Fitting a nanobody to a bacterial acylphosphatase

An arginine sits on a helix of this bacterial acylphosphatase, with an aspartate one turn away and a stretch of beta strands alongside. Its long, positively charged side chain can both donate hydrogen bonds and lie against other residues. Our binder is a 125-residue nanobody modelled on this patch. Every structure and outcome here is a prediction, with no affinity measurement behind it.

The target sequence: MLALRFTIQGRVQGVGFRYFVLHHARQLGVKGFVKNLPDGSVLVEAVGNEESVYSLMDLCRQGPPRARITGFLVNDALYTDYEDFIIK

The starting nanobody: QVQLVESGGGSVQAGGSLRLSCAASGSISSFFYMGWFRQAPGKEREGVAALSVRTGFTYYADSVKGRFTVSLDNAKNTVYLQMNSLKPEDTALYYCAANSGYNVDILDPSSVDYWGQGTQVTVSA

This is the structural model for those sequences.
């Protein structure tokens, strides 16, 4: 099990990013959340098996077609026993 | 210490193809990303293509999309760069690169932990 937090910077809000993340997280069986931050970035917290979390990370690095990513920060997250993946 | 050894460089005319190889001295399972950078004379080293060793996702600089393909042979611990439709502007010293972390900016030279010695690619008009 792996827990990571991604902070995604650029033109990433209002481009379908949160639904993109939700869709892929659920297909991968990854739990956690995605939310828009006040500074214009998107925050993802992902908990799941290592292969699935790394796959979600790489999907987020690419983003949906309308996104323009200028920064991508990865940090360790505390393990939290989420039951689902949600948009906050 | 991990060593990366490039091969396959050479001279070709514009429109030609080359395939670069990068063999790692040991298992690549500890790497997150492997890829290729290049440096033309008088210019800074720039990212060309990379792949995630763990997931298979690929990343390309805009200048090479559709022409170059990065790939991995896990059994041989070898990363390849297939370069098609080569242009004189592709002339550079090409470096194999790897990193062992995921908190990186892909195709950014500052994110690289291990460099090869480089192989020259020269494309004549």
């Amino acid at each position: 099990m792996l827990a990571l937090r991604f902070t995604i910077q650029g033109r990433v809000q209002g481009v379908g990013f949160r639904y993109f993340v939700l869709h892929h997280a659920r297909q991968l069986g990854v739990k956690g959340f995605v939310k828009n931050l006040p500074d214009g970035s998107v925050l993802v917290e992902a908990v799941g098996n290592e292969e699935s979390v790394y796959s979600l990370m790489d999907l987020c690095r690419q983003g949906p077609p309308r996104a323009r990513i200028t920064g991508f920060l990865v940090n360790d997250a505390l393990y939290t026993d989420y039951e689902d993946f949600i948009i906050k | 210490q991990v060593q990366l050894v490039e091969s396959g460089g050479g001279s070709v005319q514009a429109g030609g193809s080359l395939r670069l190889s990068c063999a790692a001295s040991g298992s690549i399972s500890s790497f997150f990303y492997m890829g290729w950078f290049r440096q033309a004379p008088g210019k800074e080293r720039e990212g060309v293509a990379a792949l995630s060793v763990r997931t298979g996702f690929t990343y390309y600089a805009d200048s090479v999309k559709g022409r170059f393909t990065v790939s991995l042979d896990n059994a041989k611990n070898t990363v390849y760069l297939q370069m098609n439709s080569l242009k004189p502007e592709d002339t550079a010293l090409y470096y194999c690169a790897a990193n062992s972390g995921y908190n990186v900016d892909i195709l950014d030279p500052s994110s690289v932990d291990y460099w090869g010695q480089g192989t020259q690619v020269t494309v004549s008009a």

Numbering runs sequentially along each chain rather than following an antibody scheme, which makes that pair the target's Arg61 and Asp58. Each mutant carries one swap in the nanobody's binding loops, the CDRs, and is compared with the template, the best design so far.

What happens if we change asparagine 103 to aspartate? This CDR3 residue rests on the target's Val74 and hydrogen-bonds to its backbone.

Result: The swap is predicted to be harmful. Asp103 still touches Val74 but loses the hydrogen bond, probably because a carboxylate cannot donate one as an amide can. A new bond from the nanobody's Tyr59 to the backbone of target Asp58 does not make up for it.

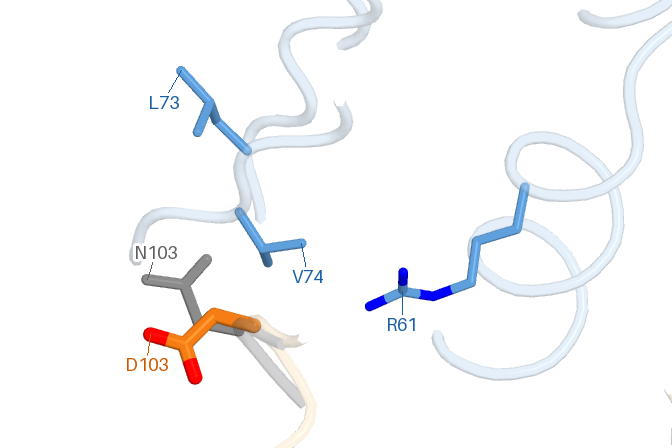
Asparagine 103 to aspartate near Arg61, Leu73 and Val74, with the old side chain in gray, the new one in orange and target residues in blue. Here and below, any dashes link polar atoms that lie close in one sampled model; some don't hold up in repeat predictions, and the text doesn't count them.

How about tyrosine 33 to phenylalanine? In CDR1, Tyr33 hydrogen-bonds to the target's Asp58 and Arg61.

Result: The modelled interface deteriorates. Phe33 only grazes those residues. The swap removes just a hydroxyl, so that group appears to be what ties the ring to the charged pair.

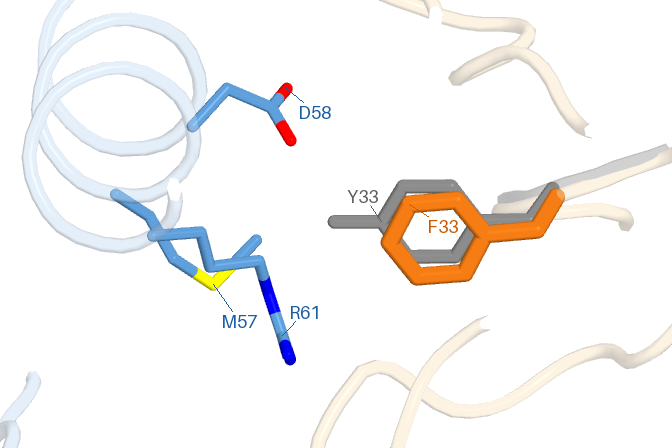
Tyrosine 33 to phenylalanine, with target Met57, Asp58 and Arg61.

What does tyrosine 59 to tryptophan do? This CDR2 tyrosine hydrogen-bonds to the target's Asp58 and leans on Arg61.

Result: The mutant scores far above the template and replaces it. Trp59 gives up the hydrogen bond but lies across Asp58, Arg61 and Gln62. The nanobody's Tyr33 and Thr55 also pack more closely against the helix, although its Tyr102 loses a bond to target Asp76. The broader ring probably covers this surface better, and an indole is a good partner for arginine.

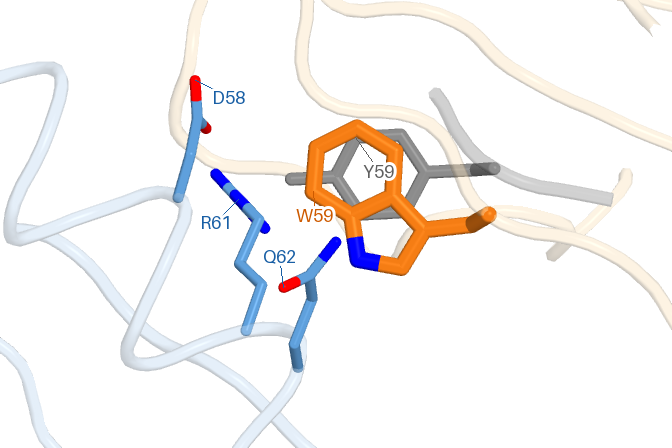
Tyrosine 59 to tryptophan, with target Asp58, Arg61 and Gln62.

What if we swap aspartate 105 to phenylalanine? In the current template, this CDR3 residue hydrogen-bonds to the backbone of the target's Phe72.

Result: The change is predicted to boost binding, and Phe105 joins Trp59 in the template. The bond is gone, but the ring settles on the target's Ile69, Thr70 and Gly71, where a loop runs into a strand. Covering that surface seems to be worth more than a polar contact from a charged group that is costly to pull out of water.

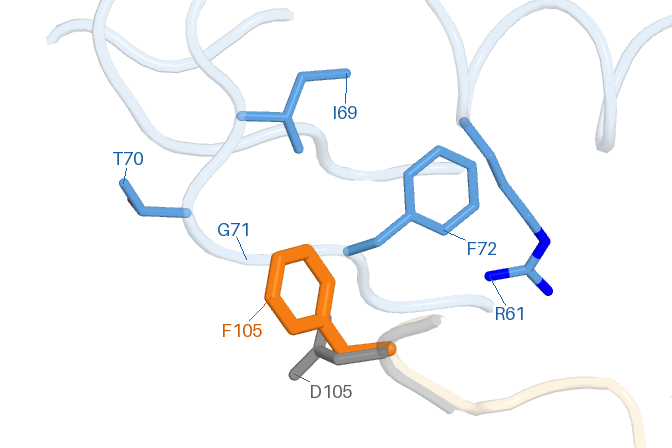
Aspartate 105 to phenylalanine, with target Arg61, Ile69, Thr70, Gly71 and Phe72.

How does asparagine 103 to phenylalanine fare? Asn103 still touches the target's Val74 and bonds to its backbone.

Result: It scores far below the template. Phe103 keeps contact with Val74 but cannot form the side-chain hydrogen bond. Aspartate lost the same bond, which suggests that this spot needs a donor that neither charge nor bulk can replace.

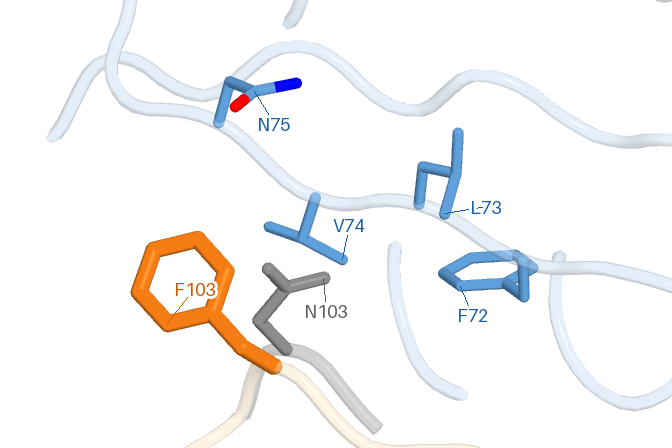
Asparagine 103 to phenylalanine, with target Phe72, Leu73, Val74 and Asn75.

With Phe105 in place, what comes of returning tryptophan 59 to tyrosine? The tryptophan now lies against the target's Asp58 and Arg61.

Result: The modelled interface deteriorates sharply. Tyr59 recovers its bond to Asp58 and still touches Arg61, but the nanobody's Thr55 no longer packs against Asp58, and Phe105 leaves target Ile69. The larger ring seems to help seat other parts of the binder too.

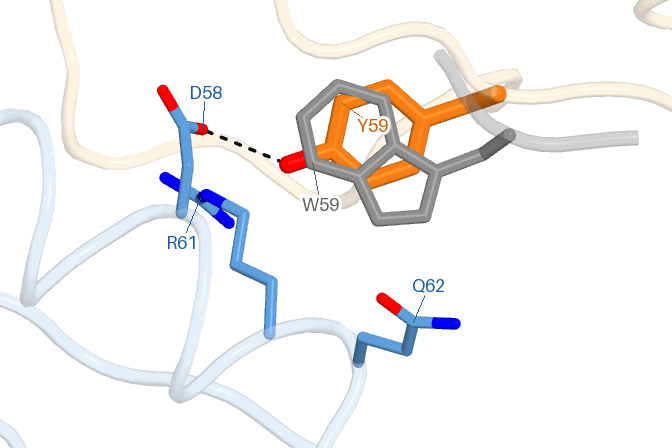
Tryptophan 59 to tyrosine, with target Asp58, Arg61 and Gln62.

What about valine 104 to leucine? This CDR3 residue uses its backbone to hydrogen-bond to the target's Arg61.

Result: The swap is predicted to be harmless but no help, so valine stays. Leu104 makes the same bond. Since the contact runs through the main chain, a modest change in the side chain probably matters little.

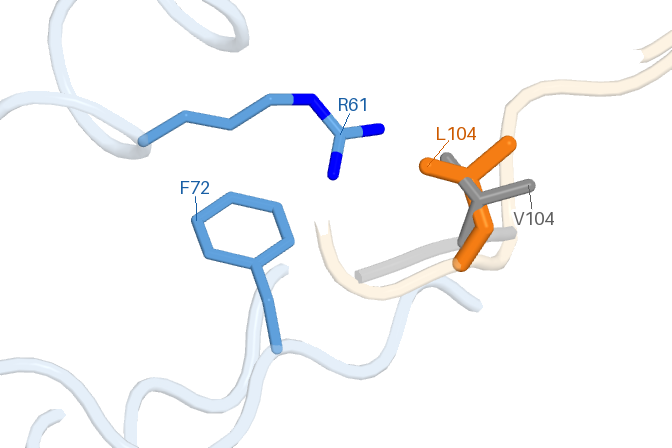
Valine 104 to leucine, with target Arg61 and Phe72.

Where does tyrosine 33 to glutamine take us? In this template, Tyr33 both packs against and hydrogen-bonds to the target's Asp58 and Arg61.

Result: The swap is predicted to diminish binding greatly. Gln33 just brushes Arg61, and a new contact between the nanobody's Phe32 and target Met57 does not compensate. Glutamine can form hydrogen bonds, but it probably lacks the reach and rigid, flat surface that tyrosine brings.

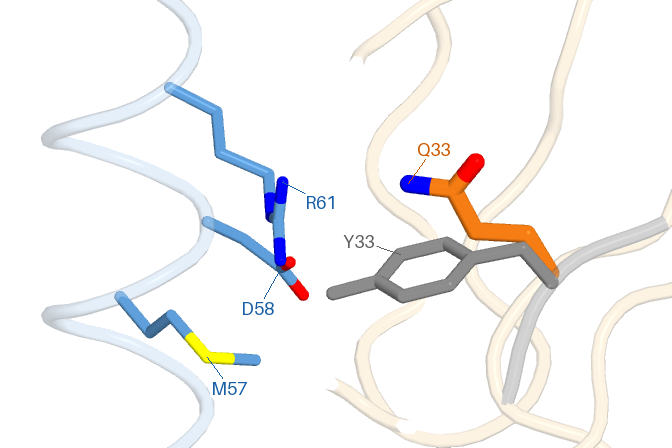
Tyrosine 33 to glutamine, with target Met57, Asp58 and Arg61.

What is the effect of phenylalanine 32 to arginine? This CDR1 ring rests against Tyr54 on the target's helix.

Result: The mutant falls far below the template. Arg32 finds no lasting partner, and in CDR3, Tyr102 loses target Leu4 while Asn103 stops packing against Val74. The nanobody's Arg54 gains a salt bridge to target Glu50, but the lost ring-to-ring contact and looser packing apparently count for more.

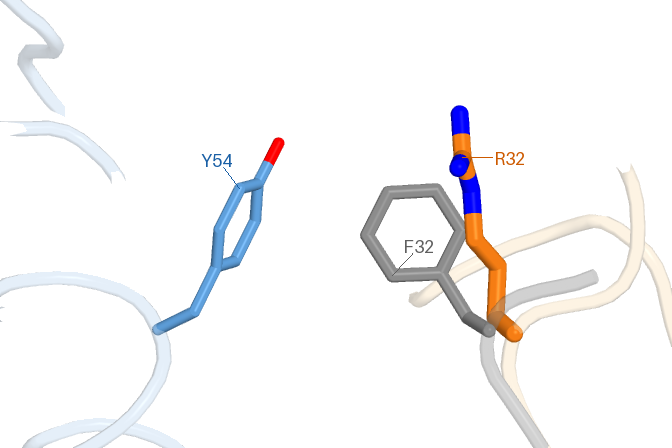
Phenylalanine 32 to arginine, with target Tyr54.

And serine 52 to arginine? This small CDR2 residue hydrogen-bonds to the target's Asp58.

Result: This one is predicted to be harmful, even though Arg52 forms a salt bridge with Asp58 and the nanobody's Arg54 forms another with target Glu51. Arg54 and Thr55 both come away from the target's Tyr54, and Thr55 loses its bond to Asp58. The long side chain probably crowds a loop that fits snugly around serine.

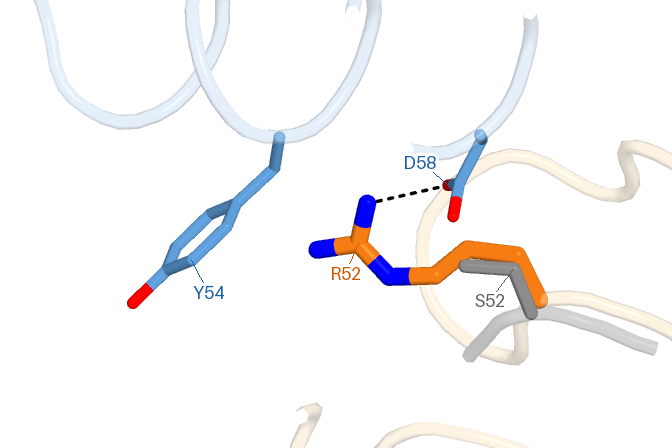
Serine 52 to arginine, with target Tyr54 and Asp58.

What follows from tyrosine 102 to valine? This CDR3 tyrosine touches the target's Leu4, Tyr54, Met57 and Val74 and hydrogen-bonds to Asp76, while its backbone bonds to Arg61.

Result: The mutant scores about level with the template, which keeps its tyrosine. Val102 gives up Leu4, Tyr54 and Asp76 but holds on to Met57, Val74 and the backbone bond. Those remaining contacts may be the ones that matter, and a compact hydrophobic side chain can supply them.

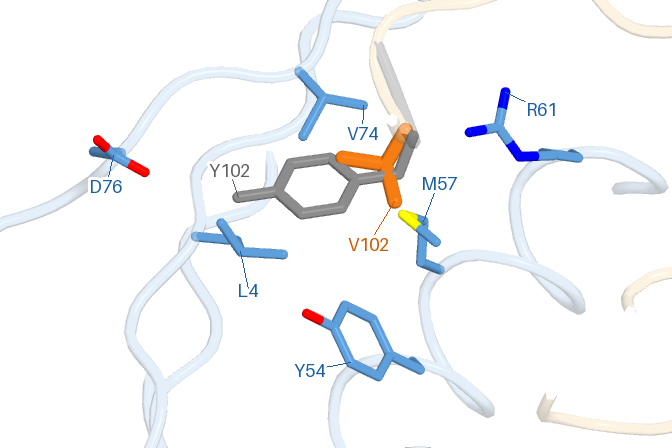
Tyrosine 102 to valine, with target Leu4, Tyr54, Met57, Arg61, Val74 and Asp76.

What happens with tyrosine 33 to aspartate? The tyrosine spans the target's Asp58 and Arg61, packing against and bonding to both.

Result: The predicted interface deteriorates severely. Asp33 makes a salt bridge with Arg61, and the nanobody's Phe32 picks up target Met57. However, Tyr102 loses Met57, and the backbones of Tyr102 and Val104 both let go of Arg61. The new charge may draw the arginine away from CDR3 while also repelling Asp58.

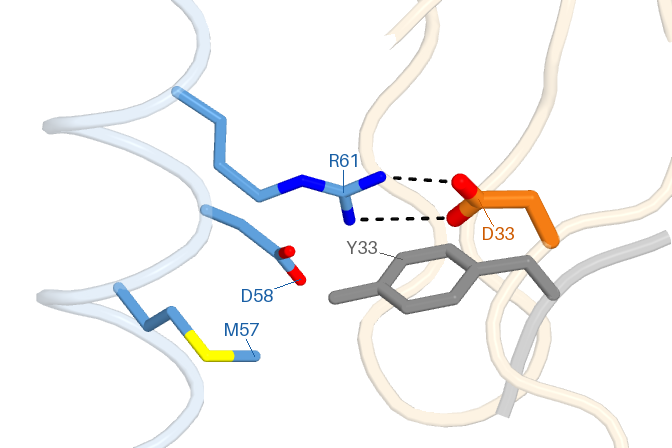
Tyrosine 33 to aspartate, with target Met57, Asp58 and Arg61.

How does the model respond to arginine 54 to tyrosine? The nanobody's Arg54, in CDR2, lies against the target's Tyr54, which happens to share its number.

Result: The swap is predicted to diminish binding. The new tyrosine makes no consistent contact with the target. Arginine's flexible chain may reach the target's ring more easily, and its charge may suit the nearby Glu50 and Glu51.

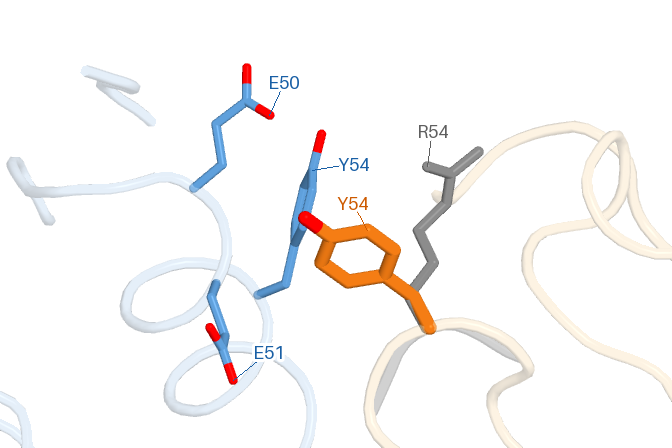
Arginine 54 to tyrosine, with target Glu50, Glu51 and Tyr54.

What does isoleucine 106 to serine change? This CDR3 isoleucine presses against the target's Arg61.

Result: The mutant is predicted to bind much more weakly. Ser106 scarcely reaches Arg61 or Phe72. The nanobody's Phe105 also slips off target Ile69 and Thr70, and Tyr33 stops packing against Asp58. Isoleucine's bulk likely supports both the arginine and the neighboring part of CDR3.

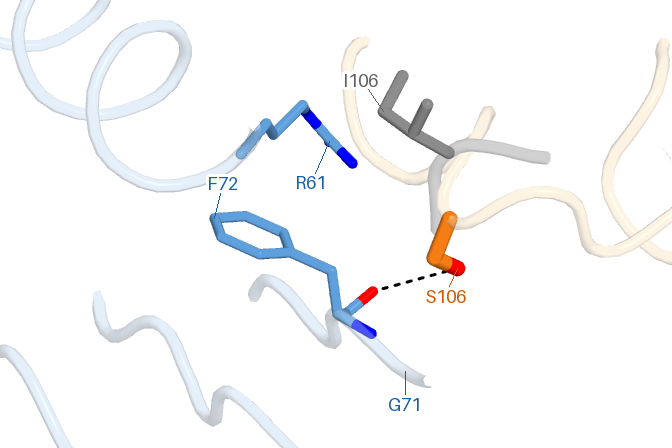
Isoleucine 106 to serine, with the old binder laid onto the new pose and target Arg61, Gly71 and Phe72 drawn.

What about tyrosine 102 to glutamine? The tyrosine sits among the target's Leu4, Tyr54, Met57 and Val74, bonding to Asp76 and, through its backbone, to Arg61.

Result: It scores below the template. Gln102 keeps the same partners that valine did, Met57, Val74 and Arg61, but the nanobody's Asn103 stops packing against Val74. Since valine is tolerated, the likely trouble is a polar amide in a greasy spot rather than the missing ring.

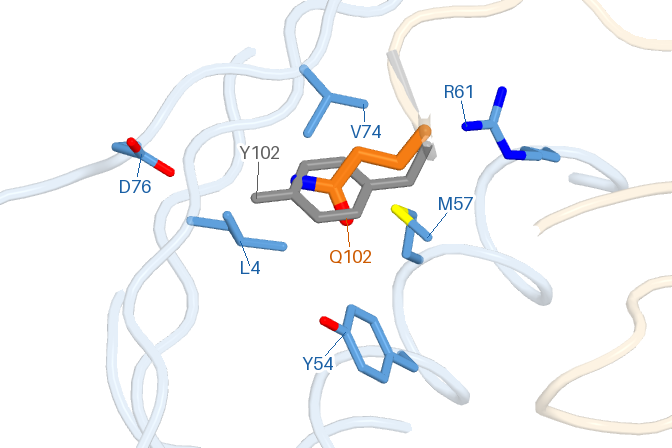
Tyrosine 102 to glutamine, with target Leu4, Tyr54, Met57, Arg61, Val74 and Asp76.

What if we change tryptophan 59 to arginine? The indole covers the target's Asp58 and Arg61.

Result: The swap is predicted to be very harmful. Arg59 hydrogen-bonds to the backbone of Arg61 but loses the packing. The nanobody's Phe57 also parts from target Leu59, and Phe105 from Ile69. As with tyrosine, a hydrogen bond seems a poor trade for the broad ring, and here like charges are brought together too.

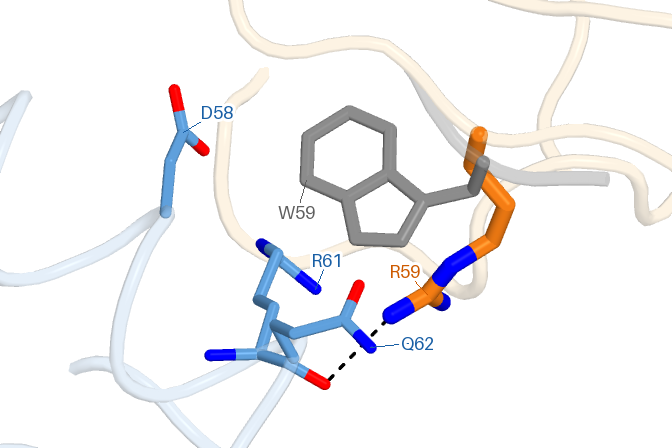
Tryptophan 59 to arginine, with target Asp58, Arg61 and Gln62.

The best design carries two swaps, tyrosine 59 to tryptophan and aspartate 105 to phenylalanine. It scores far above the starting nanobody, and its interface is predicted with confidence.

The final sequence: QVQLVESGGGSVQAGGSLRLSCAASGSISSFFYMGWFRQAPGKEREGVAALSVRTGFTWYADSVKGRFTVSLDNAKNTVYLQMNSLKPEDTALYYCAANSGYNVFILDPSSVDYWGQGTQVTVSA

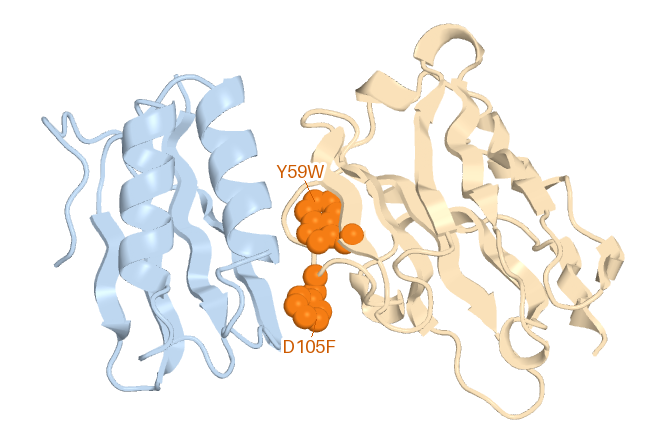
The final complex, with the target in pale blue, the nanobody in pale orange and the side chains that differ from the start as orange spheres.

So what does this target want? The predictions favor a binder that surrounds the target's Asp58 and Arg61 with close-fitting, uncharged groups. That means tyrosine at 33 for both ring and hydroxyl, tryptophan at 59 for breadth, a small hydrogen-bonding residue like serine at 52, and hydrophobic bulk like isoleucine at 106. The backbone at 102 and 104 should stay bonded to Arg61, with either valine or leucine serving at 104.

Around that center, the models prefer phenylalanine at 32 and arginine at 54 against the target's Tyr54, and phenylalanine at 105 over its Ile69 to Gly71. Position 102 needs a hydrophobic surface, large or small, for target Met57 and Val74, while 103 needs a donor like asparagine for the Val74 backbone.

The predictions argue against trading packing for charge, since every mutant that gains a salt bridge loses other contacts and scores below its template. They also discourage small or flexible polar replacements for the hydrophobic anchors, and rings that cost an existing contact without making a new one, as at 54 and 103.